# Replacements in an antibody Fv against a flavin reductase

The target is flavin reductase from Micromonospora coxensis: MVSGHLPRRPSWACRGCAEPWPCPAYRRRLRPAQQPLAVVVLTTQAVDAIRDLAEPPERVLRRFLWFTPLTEADCLAVLRSTGHA

The starting Fv, with heavy (H:) and light (L:) chains each numbered sequentially: VH: DVQLQESGPSLVKPSQTLSLTCSVTGDSITSDDWSWIRKFPGNRLEYMGFVIDNGNTGYNPSLKSRISITRDTSKNQYYLDLNSVTTEDTATYYCANLNNDYWGQGTLVTVSA VL: DIVLTQSPATLSVTPGNSVSLSCRASQSVRIYLHWYQQKSHESPRLLIKYAAYRESGIPSRFSGSGSGTDFTLSINSVETEDFGMYFCQQSDTENSTFGGGTKLEIK

The predicted pose of the binder on its target:
Amino acid sequence: MVSGHLPRRPSWACRGCAEPWPCPAYRRRLRPAQQPLAVVVLTTQAVDAIRDLAEPPERVLRRFLWFTPLTEADCLAVLRSTGHA
Amino acid sequence: DVQLQESGPSLVKPSQTLSLTCSVTGDSITSDDWSWIRKFPGNRLEYMGFVIDNGNTGYNPSLKSRISITRDTSKNQYYLDLNSVTTEDTATYYCANLNNDYWGQGTLVTVSA
Amino acid sequence: DIVLTQSPATLSVTPGNSVSLSCRASQSVRIYLHWYQQKSHESPRLLIKYAAYRESGIPSRFSGSGSGTDFTLSINSVETEDFGMYFCQQSDTENSTFGGGTKLEIK
């Protein structure tokens, strides 16, 4: 699994297009069948991004997950996993 | 269905440029990312580089001085050029879309005097 | 570069038995570890992505585990169509790398 659209740390810009990660190309390409795994991957990345970015954790989580079909239970689980809930 | 097919010479002399074409059918090359991977004798795989939807490229640092990946969107093809080859560049070359696990069949290129 | 060391280099197994293939990374790749199969005269095929997630269409006898530096591909009840090469790949860094492979062969 390698894509030219991947995050670069610590800036969290896309390596391929320089847009803020998750970049528009990544978001447009995400198919419904891929969304459950994508939430896991994006949550892992968001935890790392909270460490790297000088932004409120909830803003980082929104940036990474707003385009996914998260349930209320999923959002609470994400917040608990970051240690900020 | 998306299909990828490598084409080019099977024999290249040392110091020449290895040039390969990947022909893509079933999808536009401007809608995704496209890669080159090679497999050496002894079954070692090496990621070589990519071209993405906007035409930007990224290369394996060990190859960066010698590699070029380009495309022709009107032919729906993308290309590998590897300059100044040696016998150590003998390998089976694959074009691939790794995001969707699409691979060409591979083409063996032998570098020999 | 991150070096992925696969062991054993060759694994002989009688069909119906189970096996485990090892991949060890020279530094943590977190969950960004993927497994490919390549049979003779075929192109590679993705089996497992992100350490543990089977690609669509892959039989449930294939499973992956691990995180950080130590990863395992397990094949429960090996079938004759499973013989071939198995490679791990990391995508945690910009320069993606592959392991040296494990050859799974009939005993």

All structures and binding outcomes here are computed predictions, and none is measured experimentally.

## Glutamate in place of L:Tyr50

In the starting design, L:Tyr50 rests against target Leu37 and Val41. Glutamate here appears highly detrimental to predicted binding. No reliable complex emerges, plausibly because a charged group suits this hydrophobic patch poorly.

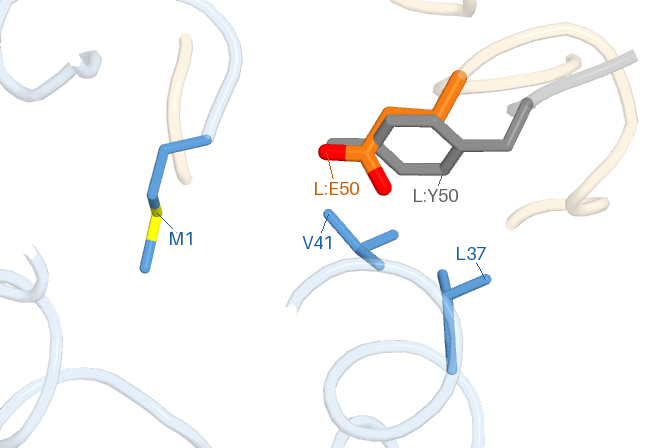
Glutamate (orange) in place of L:Tyr50 (gray), with target Met1, Leu37 and Val41 (blue). Throughout, dashed lines are the polar contacts of just the one model drawn; some don't hold up in repeat predictions, and the text doesn't count them.

## Serine in place of H:Asn54

H:Asn54 only grazes target Gly16 and Cys17. With serine, the modelled association seems to deteriorate sharply. The candidate has no dependable pose, a loss that such slight contacts do not explain.

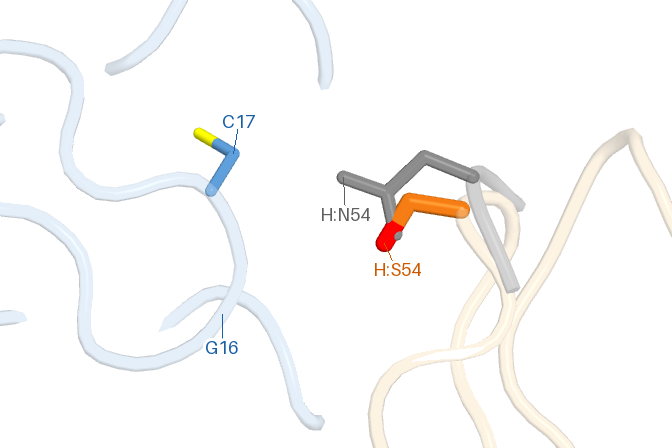
Serine in place of H:Asn54, with target Gly16 and Cys17.

## Tyrosine in place of H:Leu98

H:Leu98, in CDR-H3, packs against target Val2. The binder bearing tyrosine is predicted to engage the target less tightly than the current lead does. Its placement is uncertain; the ring may be too bulky beside the target's N-terminus.

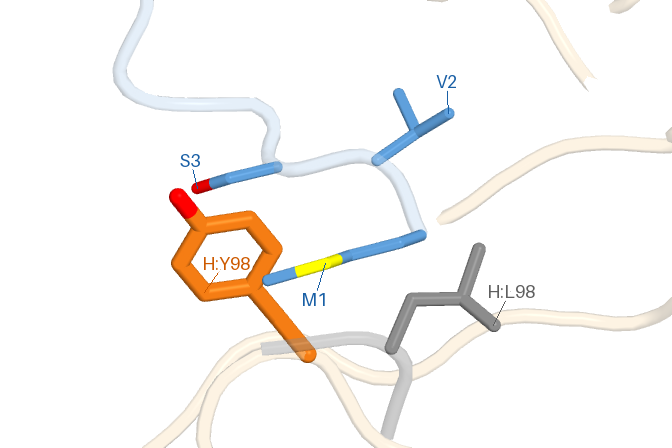
Tyrosine in place of H:Leu98, with target Met1, Val2 and Ser3.

## Glycine in place of H:Ser31, tyrosine in place of H:Asn54, threonine in place of L:Glu94

H:Ser31 brushes target Arg29, and H:Asn54 brushes Gly16 and Cys17. L:Glu94 forms a salt bridge with target Arg8 and lies against Arg15. This candidate is predicted to be strongly affinity-lowering. No clear pose results; losing the salt bridge may contribute, but no replacement is isolated.

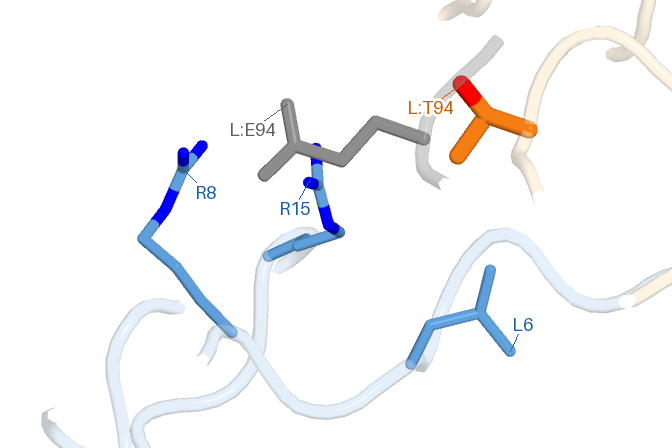
Threonine in place of L:Glu94, with target Leu6, Arg8 and Arg15.

## Serine in place of H:Asp53, aspartate in place of H:Asn54, phenylalanine in place of H:Leu98

H:Asp53 hydrogen-bonds to target His5 and pairs with Arg29, H:Asn54 skims target Gly16 and Cys17, and H:Leu98 contacts target Val2. The computed change in binding is a large decrease. The complex is poorly defined, with the lost charge pair and another ring at H:98 both possible causes.

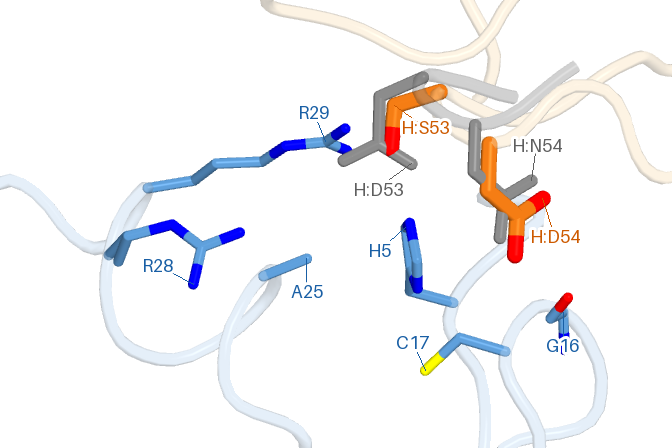
Serine in place of H:Asp53 and aspartate in place of H:Asn54, overlaid on the lead's pose, with target His5, Gly16, Cys17 and Arg29.

## Methionine in place of L:Tyr50

The L:Tyr50 ring covers target Leu37 and Val41. Methionine appears severely detrimental to predicted binding. Like glutamate, it yields no trustworthy pose, suggesting that hydrophobicity alone cannot substitute for tyrosine's ring or hydroxyl.

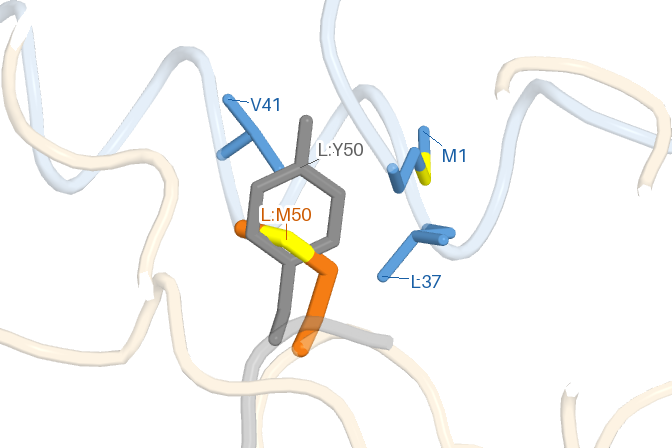
Methionine in place of L:Tyr50, with target Met1, Leu37 and Val41.

## Glutamate in place of H:Asp53

H:Asp53, in CDR-H2, makes a hydrogen bond to target His5 and a salt bridge with Arg29. With glutamate, the modelled association seems to improve, and this candidate becomes the current lead. H:Glu53 keeps both interactions, packs against His5 and adds a salt bridge with target Arg28. The extra methylene probably brings the same charge within easier reach of this basic patch. L:Lys49 and L:Gln89 also gain packing against target Met1.

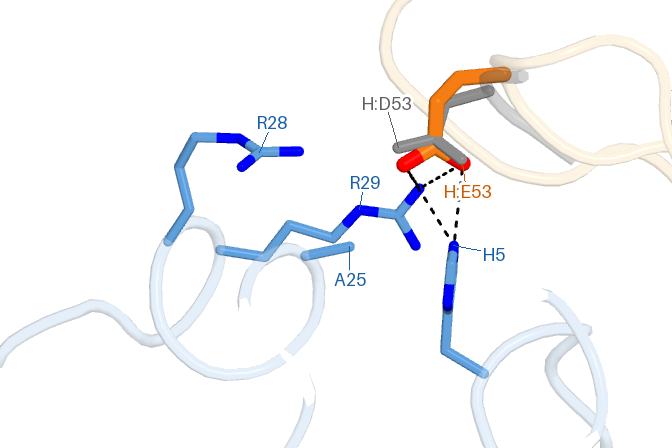
Glutamate in place of H:Asp53, with target His5, Ala25, Arg28 and Arg29.

## Threonine in place of H:Ile52

H:Ile52 lies on target Gly4 and Gly16. The binder bearing threonine is expected to engage the target far less tightly than the current lead does. Its pose is unresolved; a smaller, polar side chain may cover the glycine backbones inadequately.

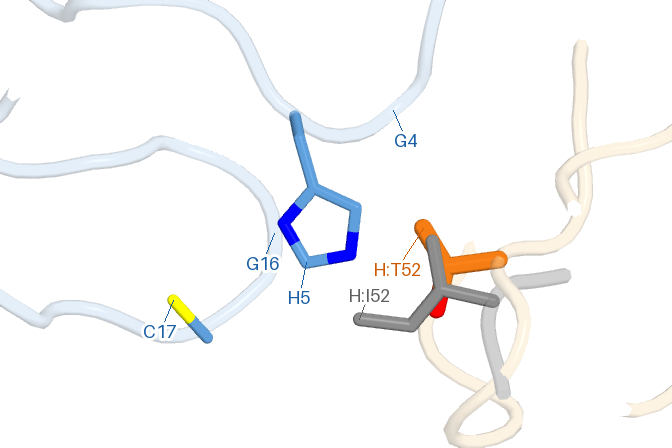
Threonine in place of H:Ile52, with target Gly4, His5, Gly16 and Cys17.

## Glutamate in place of H:Asn54, histidine in place of L:Tyr32, tyrosine in place of L:Asp92

H:Asn54 grazes target Cys17, L:Tyr32 scarcely reaches target Val41, Thr44 and Gln45, and L:Asp92 has no consistent partner. This candidate is predicted to be strongly affinity-enhancing, and all three replacements join H:Glu53 in the current lead.

L:His32 hydrogen-bonds to target Thr44 and packs against Gln45. L:Tyr92 hydrogen-bonds to target Arg9 and Asp48 and rests on the latter, while H:Glu54 makes no lasting contact. Elsewhere, H:Asp33 gains packing with target Gly4, H:Ile52 takes over packing against His5 from H:Glu53, and L:Arg30 trades one like-charged target neighbour, Arg9, for Arg51. The new hydrogen bonds plausibly explain the gain, although the three contributions cannot be separated here.

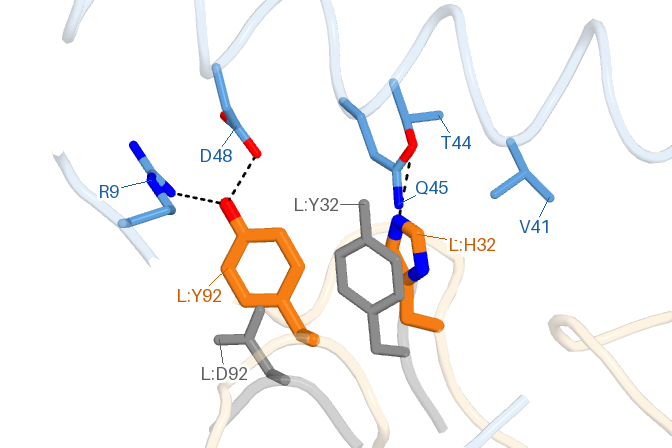
Histidine in place of L:Tyr32 and tyrosine in place of L:Asp92, with target Arg9, Thr44, Gln45 and Asp48.

## Glutamate in place of L:His34, methionine in place of L:Tyr53, isoleucine in place of L:Gln89

L:His34, L:Tyr53 and L:Gln89 touch target Met1, Leu37 and Val2, respectively. Computed binding decreases. Each new residue keeps the same partner, but target Thr44 loses its packing with L:Ile31 and its hydrogen bond with L:His32, so the cost may be indirect.

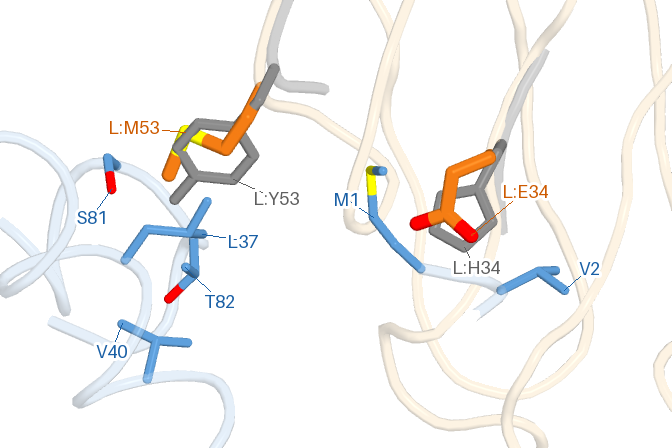
Glutamate in place of L:His34 and methionine in place of L:Tyr53, with target Met1, Val2, Leu37 and Val40.

## Tyrosine in place of L:Gln89

L:Gln89, in CDR-L3, sits against target Val2. Tyrosine appears detrimental to predicted binding. It finds no stable contact, while L:Tyr50 loses packing with target Met1 and L:Ser96 with Val2. The ring probably distorts the pocket holding the N-terminus.

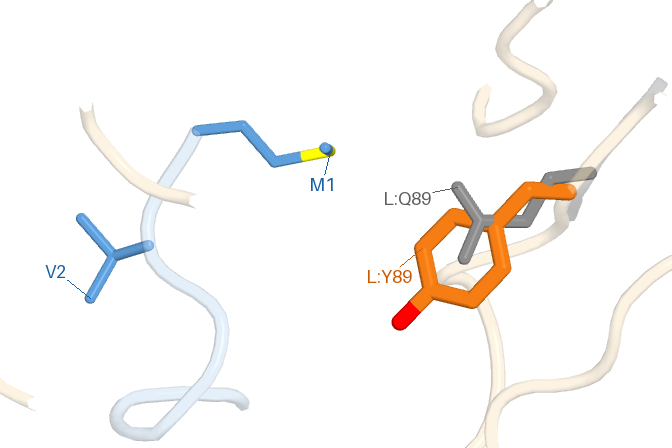
Tyrosine in place of L:Gln89, with target Met1 and Val2.

## Threonine in place of H:Asp33, aspartate in place of L:Lys49, arginine in place of L:Tyr50

H:Asp33 hydrogen-bonds to target Ser3 and the Gly4 backbone and pairs with Arg29. L:Lys49 and L:Tyr50 pack against target Met1 and Leu37, the tyrosine also touching Val41 and hydrogen-bonding to the Met1 backbone. With these replacements, the modelled association seems to deteriorate greatly. No credible pose remains, perhaps because polar and hydrophobic anchors change together.

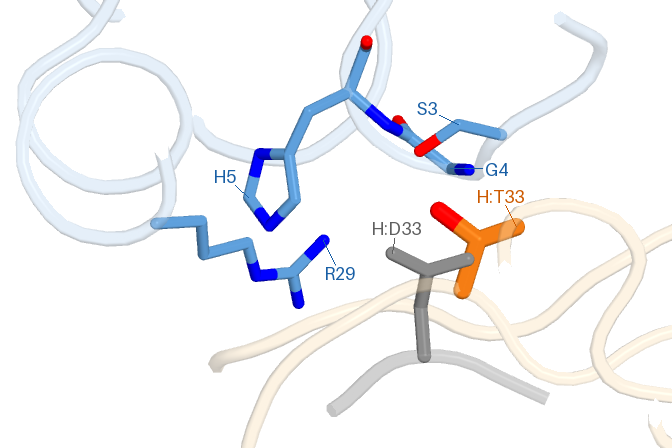
Threonine in place of H:Asp33, overlaid on the lead's pose, with target Ser3, Gly4, His5 and Arg29.

## Proline in place of H:Ile52

H:Ile52 now spans target Gly4, His5, Gly16 and Cys17. The binder bearing proline is predicted to engage the target much less tightly than the current lead does. It cannot be placed reliably; proline may both reduce packing and bend CDR-H2.

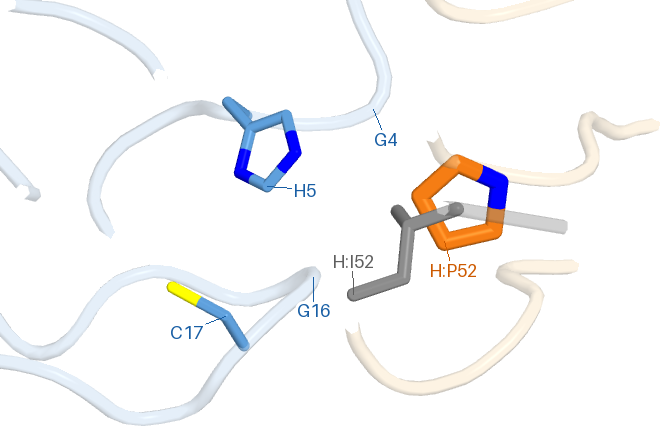
Proline in place of H:Ile52, with target Gly4, His5, Gly16 and Cys17.

## Phenylalanine in place of L:Tyr53

L:Tyr53 leans on target Leu37. Phenylalanine is predicted to be affinity-preserving, and the current lead keeps tyrosine. The new ring makes the same contact, suggesting that the hydroxyl is dispensable.

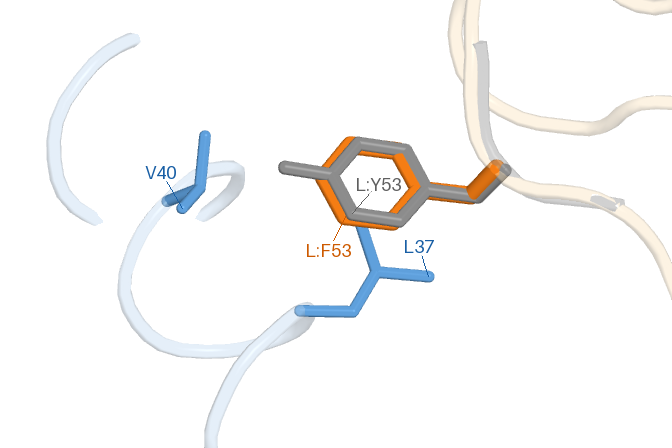
Phenylalanine in place of L:Tyr53, with target Leu37 and Val40.

## Tyrosine in place of H:Asp33, histidine in place of L:Arg30, tyrosine in place of L:Glu94

H:Asp33, L:Arg30 and L:Glu94 form salt bridges with target Arg29, Asp48 and Arg8, respectively. Computed binding falls steeply. No convincing complex forms, plausibly because three charge pairs disappear at once.

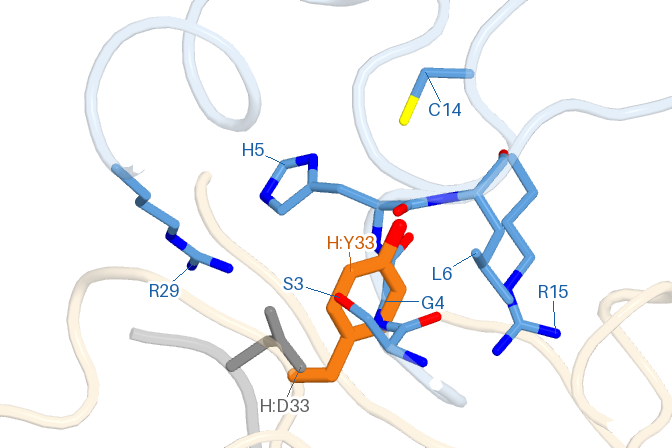
Tyrosine in place of H:Asp33, overlaid on the lead's pose, with target Ser3, Gly4, His5 and Arg29.

## Phenylalanine in place of both H:Ile52 and L:Tyr53, aspartate in place of L:Glu55

H:Ile52 contacts target Gly4, His5, Gly16 and Cys17, L:Tyr53 meets target Leu37, and L:Glu55 has no regular partner. The combination appears highly detrimental to predicted binding.

H:Phe52 loses target Cys17, L:Phe53 adds Val40, and L:Asp55 stays unengaged. Despite new heavy-chain contacts with target Val2 and Ser3, H:Asp33 loses its Ser3 hydrogen bond and Gly4 packing. Since L:Phe53 alone is neutral, crowding by H:Phe52 is a likely cause, though L:Asp55 cannot be excluded.

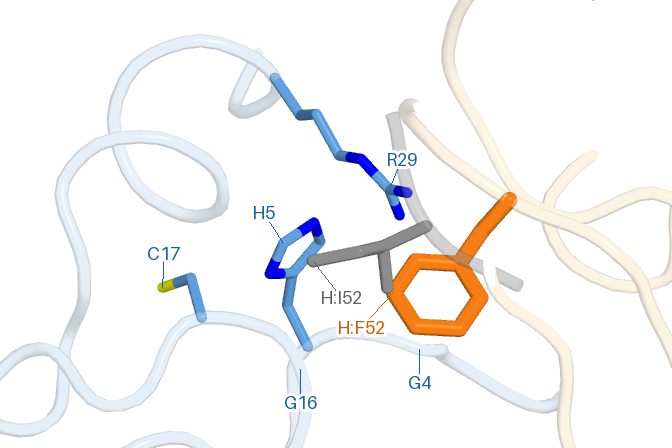
Phenylalanine in place of H:Ile52, with target Gly4, His5, Gly16 and Cys17.

## Arginine in place of L:Tyr92

L:Tyr92 hydrogen-bonds to target Arg9 and Asp48. With arginine, the modelled association seems to deteriorate. L:Arg92 forms a salt bridge with Asp48 but sits near the positive Arg9. A neutral hydroxyl, able to donate and accept hydrogen bonds, probably suits this mixed-charge site better.

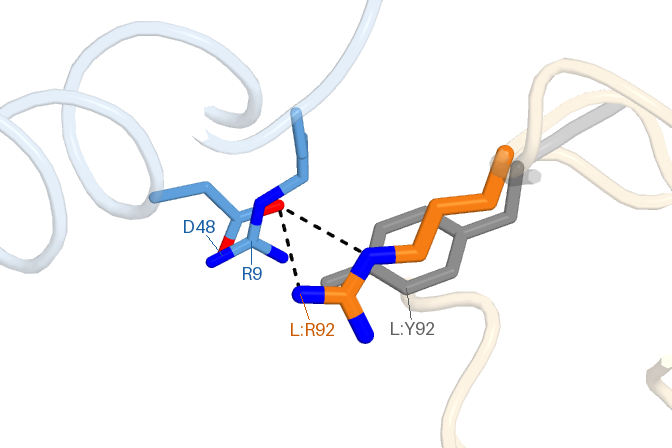
Arginine in place of L:Tyr92, with target Arg9 and Asp48.

## The resulting design and the target's preferences

The best design carries H:Glu53, H:Glu54, L:His32 and L:Tyr92, and is predicted to bind far better than the starting Fv: VH: DVQLQESGPSLVKPSQTLSLTCSVTGDSITSDDWSWIRKFPGNRLEYMGFVIEEGNTGYNPSLKSRISITRDTSKNQYYLDLNSVTTEDTATYYCANLNNDYWGQGTLVTVSA VL: DIVLTQSPATLSVTPGNSVSLSCRASQSVRIHLHWYQQKSHESPRLLIKYAAYRESGIPSRFSGSGSGTDFTLSINSVETEDFGMYFCQQSYTENSTFGGGTKLEIK

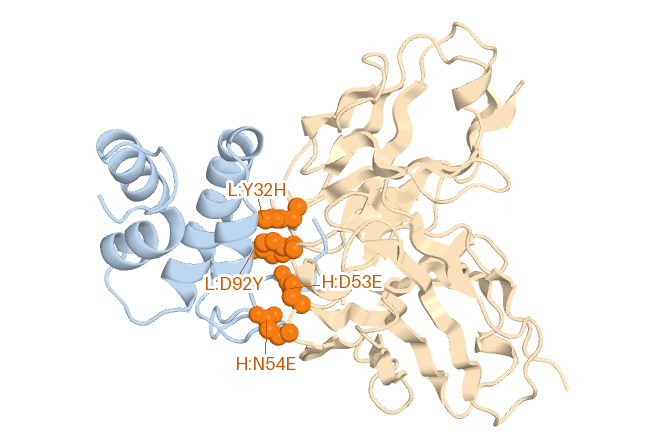
The final complex, with the target pale blue, the binder pale orange and the changed side chains as orange spheres.

The predictions favor a binder that encloses the target's N-terminal Met1 and Val2 without crowding them, with leucine at H:98 and glutamine at L:89 preferred over tyrosine. Isoleucine at H:52 covers target Gly4 and Gly16, where threonine and proline fare badly.

They also favor acidic residues facing the target's arginines: H:Asp32, H:Asp33 and H:Glu53 at Arg29, and L:Glu94 at Arg8. Only the preference for glutamate over aspartate at H:53 is tested alone.

Along the target helix from Leu37 to Asp48, the favored design has tyrosine at L:50, tyrosine or phenylalanine at L:53, arginine at L:30, and the hydrogen-bonding L:His32 and L:Tyr92. The predictions argue against replacing L:Tyr50, putting arginine at L:92 beside target Arg9, or assuming that a lightly contacting position such as H:54 accepts any residue.